# Sequence variants of a nanobody modelled against a DksA C4-type domain-containing protein

The target was a DksA C4-type domain-containing protein from Bacillaceae, possibly a single domain of it: MTDQNDKLFCLLQSLKDELSAYETNNEMIQTLIKEELSDIDCALSKWEDGYFGTCEQTGETLPESWLYTIPTLKSTDEWFDLRNYVKVSIPFN

The starting binder was a nanobody (VHH): QVQLVESGGGMVQPGGSLRLSCAASGFTFDLYAMSWVRRAPGKGPEWVSSIGGDGDFTLYADSVKGRFTISRDNAKNTLYLQMNSLKPEDTALYYCAKGGFLRRGLFIDWGQGTQVTVSS

The two are predicted to dock like this:
């Protein structure tokens, strides 16, 4: 039995469906959506391959609380960088 | 049909407190991180705080850390922001947003906002 009923897997699928269906004329938002979808696909691939939740730079397990926060997170360094980017700029719709 | 409806704003004196609420519907609330974003007059949006889906992890902007507390009640599909020690600089339209920990700060579902005014 290889169930994928984890909350994080469901979140990744839901985000993929929502972002794939989102339409906008704003090219900056279109680009951000494309990049986010790429990261979601990467995270889903890692889930399928058994490597979800590991730091790409060190191989160590990323904190589960961080993954419930950013399920596409790739590394410890990225966690601190993304936190700062979220604080700085939010695209207008 | 995602709906986010903010309430609880108002006028308050410096040093005062307010509690904002956001009623959410049209999606599986406890699956998503949620955020508060504010927009002061003449400025662009500023991220304020985010909370993970289960409520166990929170983040705050440095400007509100120690004064604001984000929380959620997943049984009531409601997001909260307790704002203490309010300053005139906190005057803004406060939005509830679905998500908020996406890597690029991308929010596609927003409420209409609730106005907070801090003045003597």

Residues were numbered sequentially along each chain, not by an antibody scheme. All structures and binding outcomes were computed predictions, and none was measured in an assay.

The site combined hydrophobic surfaces with an acidic patch. Binder CDR1 lay against the target helix bearing L11, L15 and E18, and CDR2 met target T69 and W79. CDR3 reached the target's acidic E35, E36, D39 and E78, while the framework covered a target loop at V86, I90 and F92. Each mutant was made from the running best, initially the starting binder, and compared with it.

Mutant 1. L102W and R104G altered CDR3, where L102 had grazed target V86 and R104 had lain against target L32 and formed salt bridges with E35, E36 and D39. The predicted outcome for engagement of the target was a loss. The mutant could not be placed reliably, and the cost of added bulk could not be separated from that of lost charge.

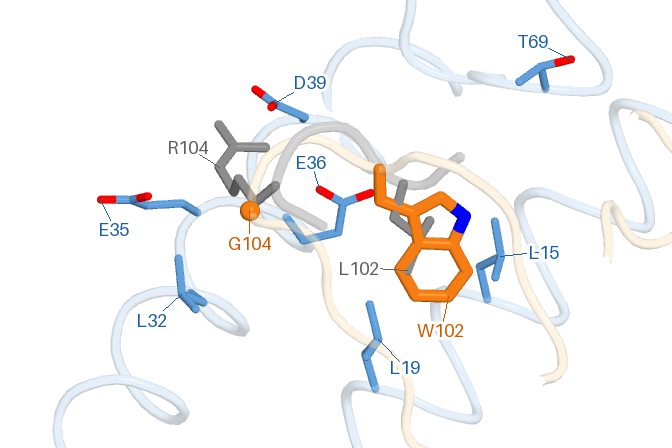
L102W and R104G near target L32, E35, E36 and D39, with old side chains gray, new ones orange and target residues blue. Here and below, any dashes link polar atoms that lie close in one sampled model; the text goes by what most predictions agree on, which may be fewer bonds.

Mutant 2. L31F in CDR1 was combined with R103Y and G105V in CDR3. L31 had touched target K7 and L11, R103 had paired with target D39 and E78, and G105 had skimmed target I90 and P91. In the model, the binder appeared far worse at binding. No dependable pose emerged; removal of the R103 salt bridges was one plausible cause.

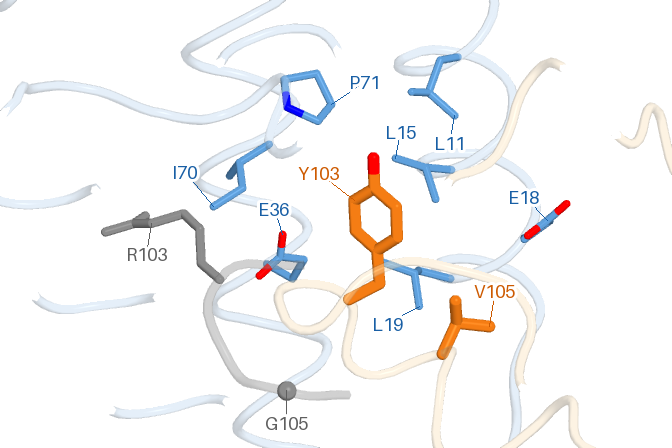
R103Y and G105V laid onto the earlier design's pose, with target L15, E18, E36, I70 and P71.

Mutant 3. F57L changed a CDR2 residue resting on target T69 and W79, and F101M a CDR3 residue with no consistent partner. With both applied, predicted binding persisted about unchanged. L57 met target S65, W66 and W79, M101 reached target L82 and V86, and binder L59 gained contact with target W79. One set of hydrophobic contacts seemed to have substituted for another.

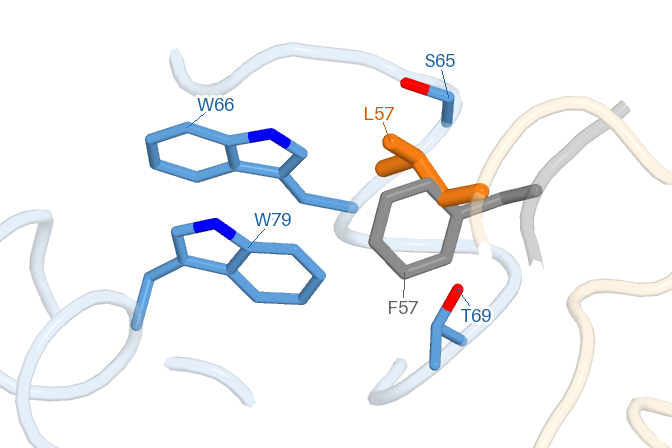
F57L with target S65, W66, T69 and W79.

Mutant 4. F101I alone replaced the same CDR3 phenylalanine, which had lacked a stable target contact. The computed result was weaker engagement. The binding geometry was uncertain, and the contacts did not explain the loss.

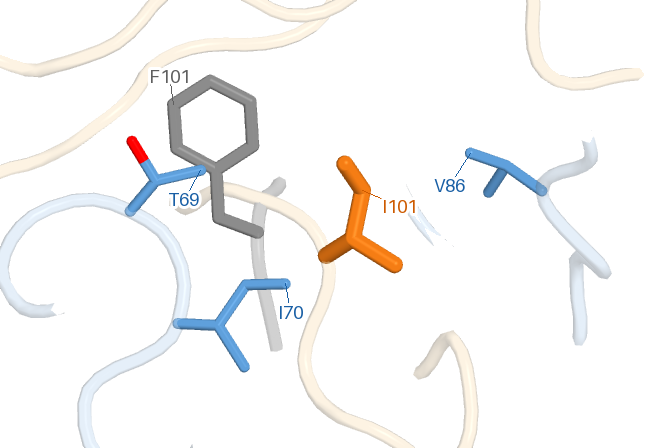
F101I with target T69, I70 and V86.

Mutant 5. D54Q altered a CDR2 residue that had brushed target Y68, and R104Y removed the arginine paired with target E35, E36 and D39. The changes appeared to leave the modelled binder worse at binding, without a well-defined pose. Tyrosine may have suited the acidic patch poorly, but neither change was tested alone.

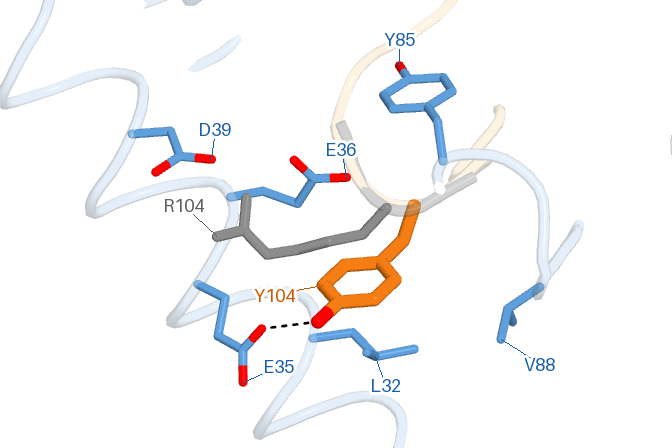
R104Y with target L32, E35, E36 and D39.

Mutant 6. G100N, L102I and R104N were made together in CDR3. G100 had had no regular partner, L102 had grazed target V86, and R104 had bridged to the acidic patch. Predicted binding strengthened, and this mutant became the running best.

N100 packed against target L11, L15 and P71 and hydrogen-bonded to the backbone of target Y68 and T69. I102 rested on target V86, while N104 touched target L32 and hydrogen-bonded to E36. The new anchoring at position 100 was a likely contributor, although this mutant alone could not apportion the gain.

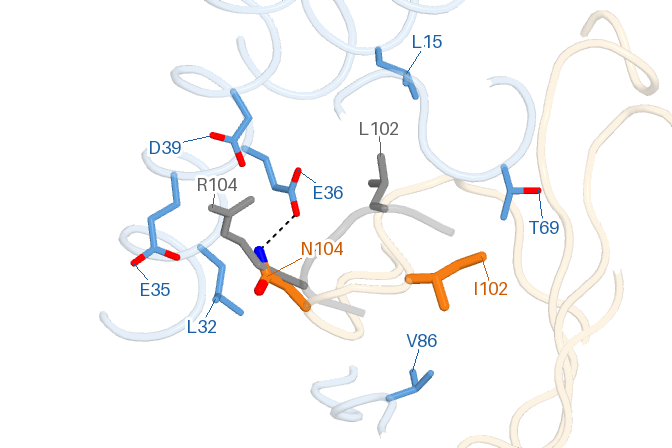
R104N and L102I with target L32, E35, E36, D39 and V86.

Mutant 7. I102D put an acid in place of the isoleucine lying on target V86. The predicted outcome was a loss of engagement. D102 sat against target E36, and binder N100 and F101 lost packing on the target helix spanning L11 to L19. Repulsion between the carboxylates probably shifted the loop.

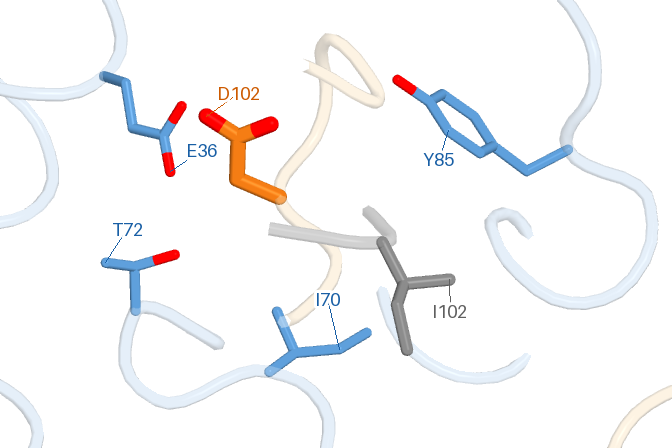
I102D with target E36, I70, T72 and Y85, the old binder laid onto the new pose.

Mutant 8. F101K replaced a ring that, in the running best, lay among target L15, L19, E36 and I40. In the model, the binder became far worse at binding and had no reliable placement. Burying a charge among mostly hydrophobic residues was probably costly, even with target E36 nearby.

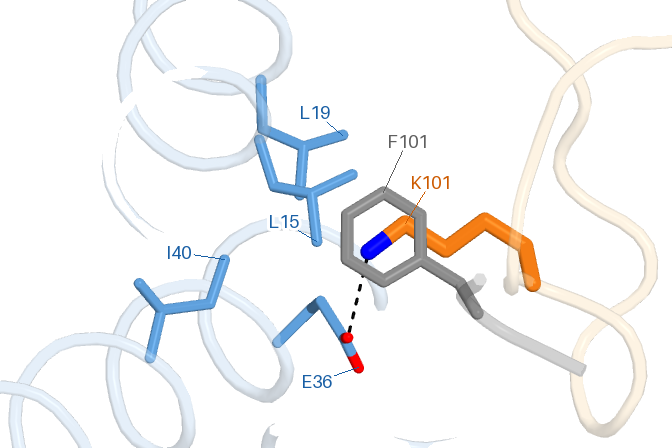
F101K with target L15, L19, E36 and I40.

Mutant 9. R103S shortened a CDR3 residue that had formed salt bridges with target D39 and E78, hydrogen-bonded to T72 and touched L82. With this change, predicted binding weakened sharply, and no trustworthy pose remained. Serine presumably lacked both the reach and the positive charge needed to link the target's acids.

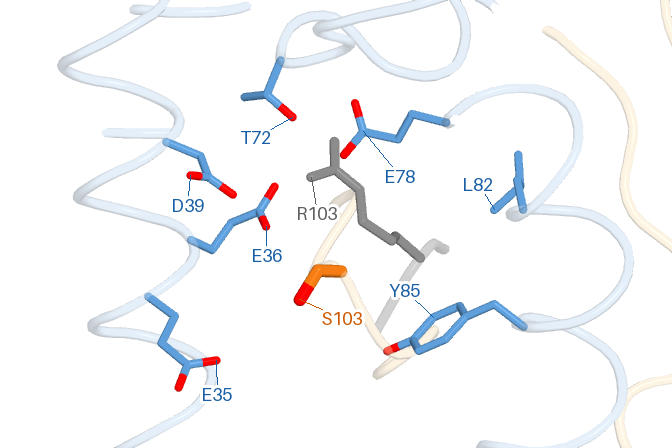
R103S with target D39, T72, E78 and L82.

Mutant 10. G52F enlarged a CDR2 glycine in marginal contact with target T69. N100G accompanied it, removing the side chain that had met target L11, L15, P71 and the Y68 and T69 backbone. The computed outcome was a large loss, with the complex poorly defined. Crowding near target T69 may have compounded the removal of the asparagine.

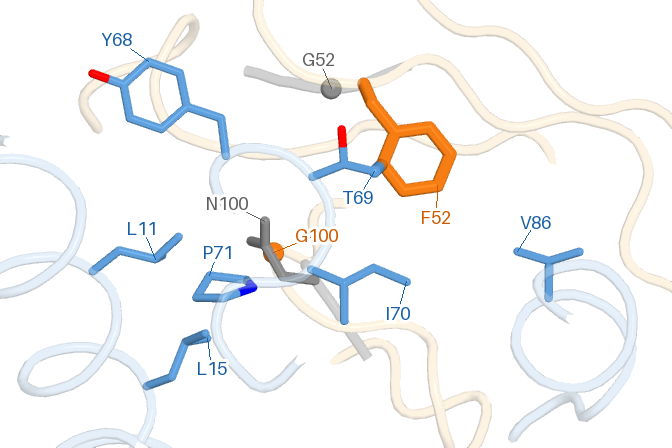
N100G and G52F with target L11, L15, Y68, T69 and P71.

Mutant 11. I102D was paired with N104R, replacing residues that had contacted target V86 and target L32 and E36, respectively. The modelled binder appeared worse at binding. R104 recovered its salt bridges with target E35, E36 and D39, but D102 again lay near E36, and binder N100 lost its hold on target L11 and Y68. The arginine evidently did not compensate for the aspartate.

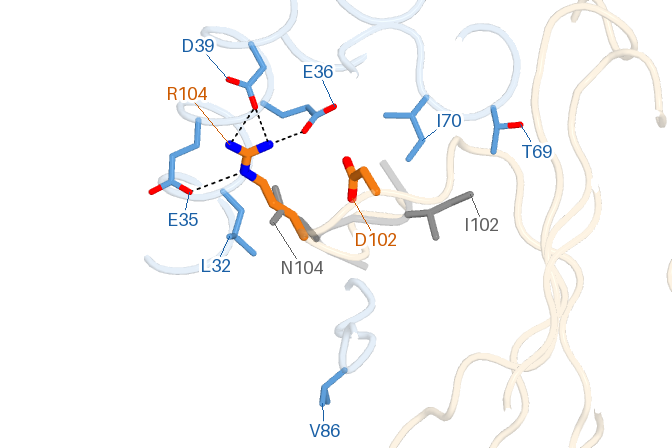
N104R and I102D with target L32, E35, E36, D39 and V86.

Mutant 12. N100D converted to an acid the amide that had bonded to the target Y68 and T69 backbone and touched L11, L15 and P71. Binding was predicted to weaken. D100 kept only the contacts with target L15 and P71. The likely reason was that aspartate, though similar in shape, could not donate side-chain hydrogen bonds to backbone carbonyls.

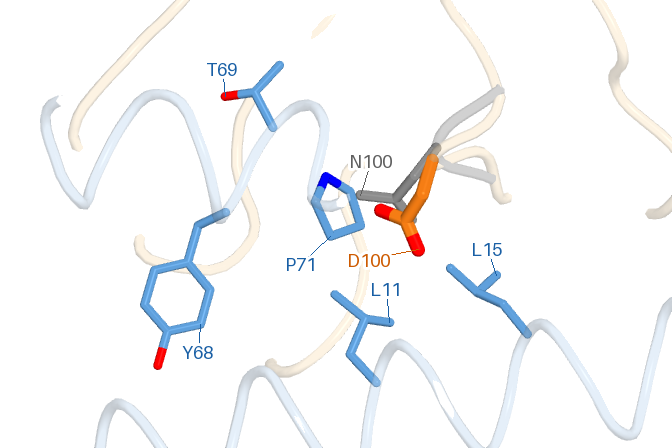
N100D with target L11, L15, Y68, T69 and P71.

Mutant 13. N100G, now alone, removed the same side chain from between the target helix and the Y68 and T69 backbone. The predicted effect on engagement was a loss. G100 only brushed target T69, and binder Y32 and F101 both lost contact with target L15. This supported a role for N100 in the gain of mutant 6, and suggested that G52F had added to the larger loss of mutant 10.

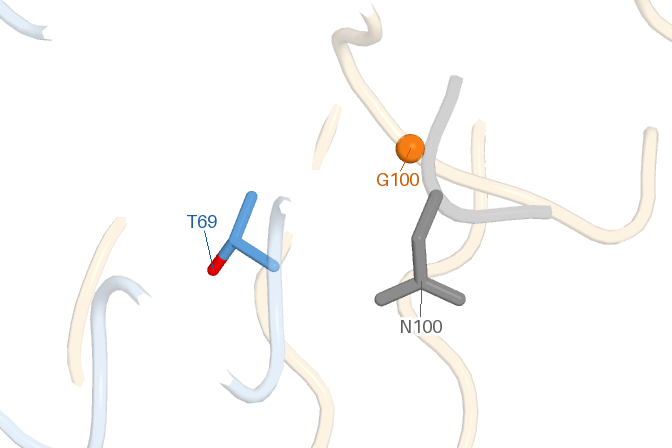
N100G with target T69, the old binder laid onto the new pose.

Mutant 14. F101S put a small polar residue in place of the ring contacting target L15, L19, E36 and I40. In the model, the binder appeared no better or worse. S101 hydrogen-bonded to target E36, and framework V37 and W110 gained contacts with target V88 and P91, respectively. These may have offset the lost packing, so an aromatic ring did not seem essential here.

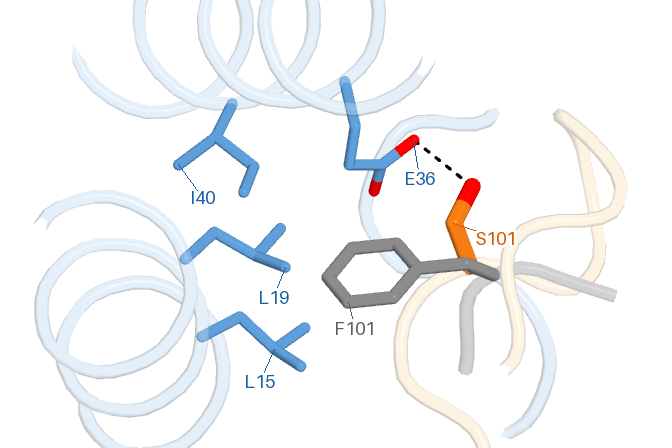
F101S with target L15, L19, E36 and I40.

Mutant 15. F57G removed the CDR2 ring from target W79, and I102D replaced the isoleucine on target V86. With both applied, predicted binding strengthened, and the mutant became the running best.

The backbones of binder G57 and G52 hydrogen-bonded to target T69, while binder A33 and D54 settled on target T69 and Y68, respectively. D102 lay near the like charges of target E36 and D39, and N100 lost its bonds to the target backbone. Because I102D alone had been unfavorable, the gain pointed to F57G, which probably let CDR2 approach more closely.

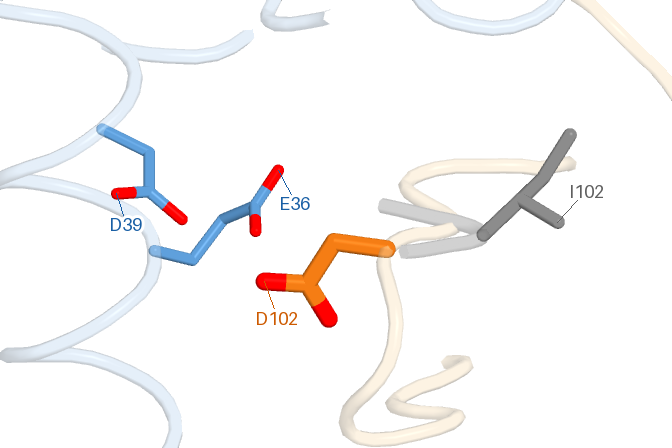
I102D with target E36 and D39, the old binder laid onto the new pose.

Mutant 16. N100L replaced an asparagine that by now touched only target L15. The predicted outcome was essentially no change. L100 met target I70, and binder F101 regained target L15, L19 and E36. With its hydrogen bonds already absent, the asparagine presumably offered little that leucine could not.

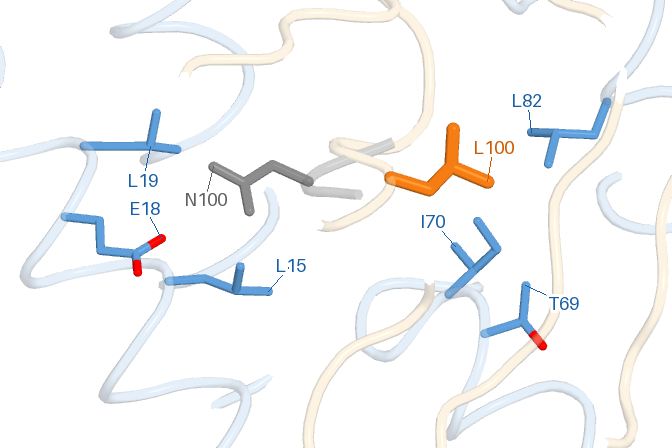
N100L with target L15, L19, T69 and I70.

Mutant 17. G53Y and D56Y in CDR2 were combined with I108W in CDR3. G53 had skimmed target Y68, D56 had rested on target S65, and I108 had lain against target L19 and Y22. The modelled binder appeared to bind about as well as before.

Y53 hydrogen-bonded to target Q4 and packed against K7, L8 and Y68, whereas Y56 made only glancing contact. W108 met target L15 and L19 and bonded to E18. Losses elsewhere, including the bond from binder Y32 to target S14, may have cancelled these additions.

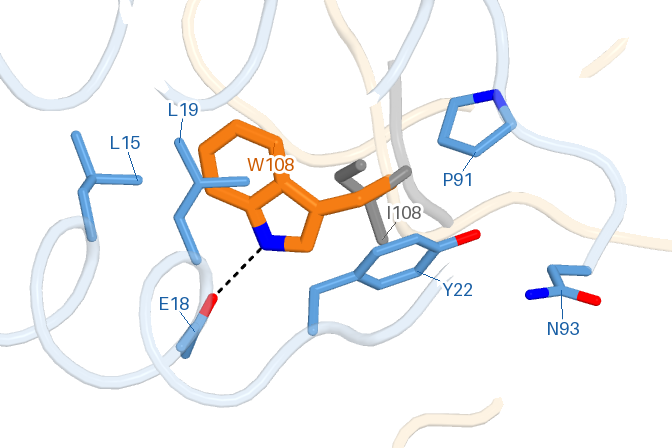
I108W with target L15, E18, L19 and Y22.

Mutant 18. D102R reversed the charge beside target E36 and D39, while N104D changed a residue that had touched target L32 and bonded to E35. Predicted binding remained about the same. R102 formed salt bridges with target E36 and D39, but D104 lay close to target E35. Repulsion had apparently been relieved at one position and introduced at the other.

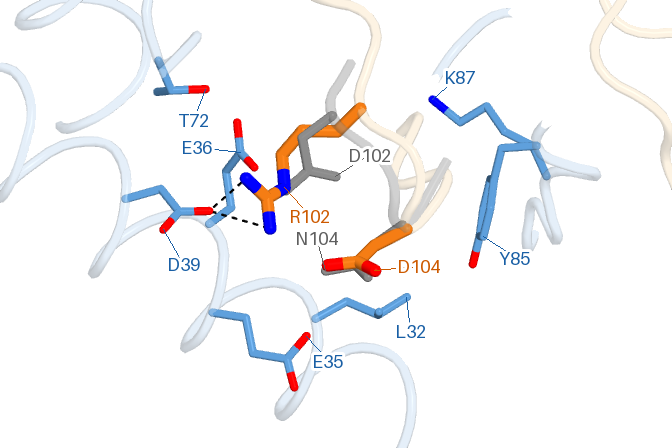
D102R and N104D with target L32, E35, E36 and D39.

Mutant 19. D102L returned the starting leucine in place of the acid beside target E36 and D39. The predicted outcome was an improvement, and the change was kept. L102 packed against target I70, binder N100 regained its bonds to the target Y68 and T69 backbone, and binder F101 again met target L15. Removing the repulsion probably allowed CDR3 to reseat, outweighing the lost contact between binder Y32 and target E18.

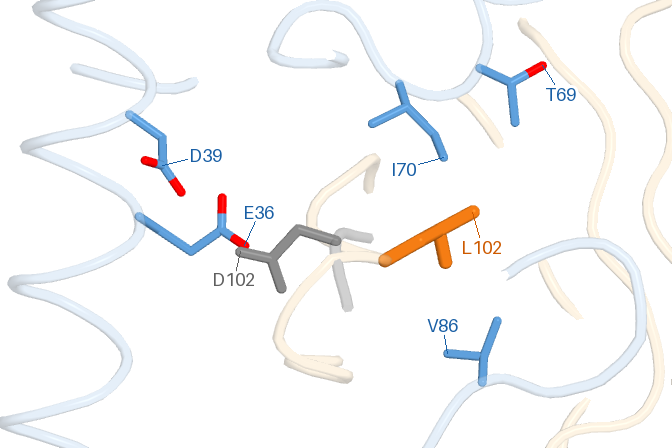
D102L with target E36, D39, T69, I70 and V86.

Mutant 19 was the best design overall. It differed from the start by F57G, G100N and R104N and was predicted to bind far better, with a confidently modelled interface.

Its sequence was: QVQLVESGGGMVQPGGSLRLSCAASGFTFDLYAMSWVRRAPGKGPEWVSSIGGDGDGTLYADSVKGRFTISRDNAKNTLYLQMNSLKPEDTALYYCAKGNFLRNGLFIDWGQGTQVTVSS

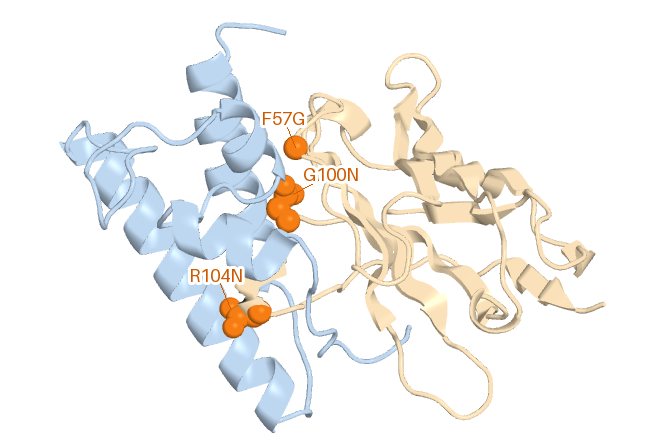
The final complex, with the target pale blue, the binder pale orange and side chains differing from the start as orange spheres.

Overall, the predictions favored a binder that met the target's acidic patch while covering the hydrophobic surfaces around it. In the final model, binder L31 and Y32 lay on the target helix around L11, and binder K98 paired with target E18. Binder V37, P45, W47, F107 and W110 covered the target loop from V86 to F92. None of these positions was varied alone.

The clearest preferences were in CDR3 and CDR2. The predictions favored a long, positive arginine at binder position 103, reaching target D39 and E78, and asparagine at 100 where it could bond to the target backbone. They favored an aliphatic residue over an acid at 102, and glycine at 57, which appeared to bring CDR2 against target T69. Asparagine served at 104 without salt bridges, although its own contribution was not isolated. Position 101 accepted phenylalanine or serine.

The predictions argued against shortening binder R103, placing lysine or isoleucine at 101, and placing aspartate or glycine at 100. They also disfavored an acid at 102, facing target E36 and D39, and probably a bulky side chain at 52, where the binder backbone approached target T69.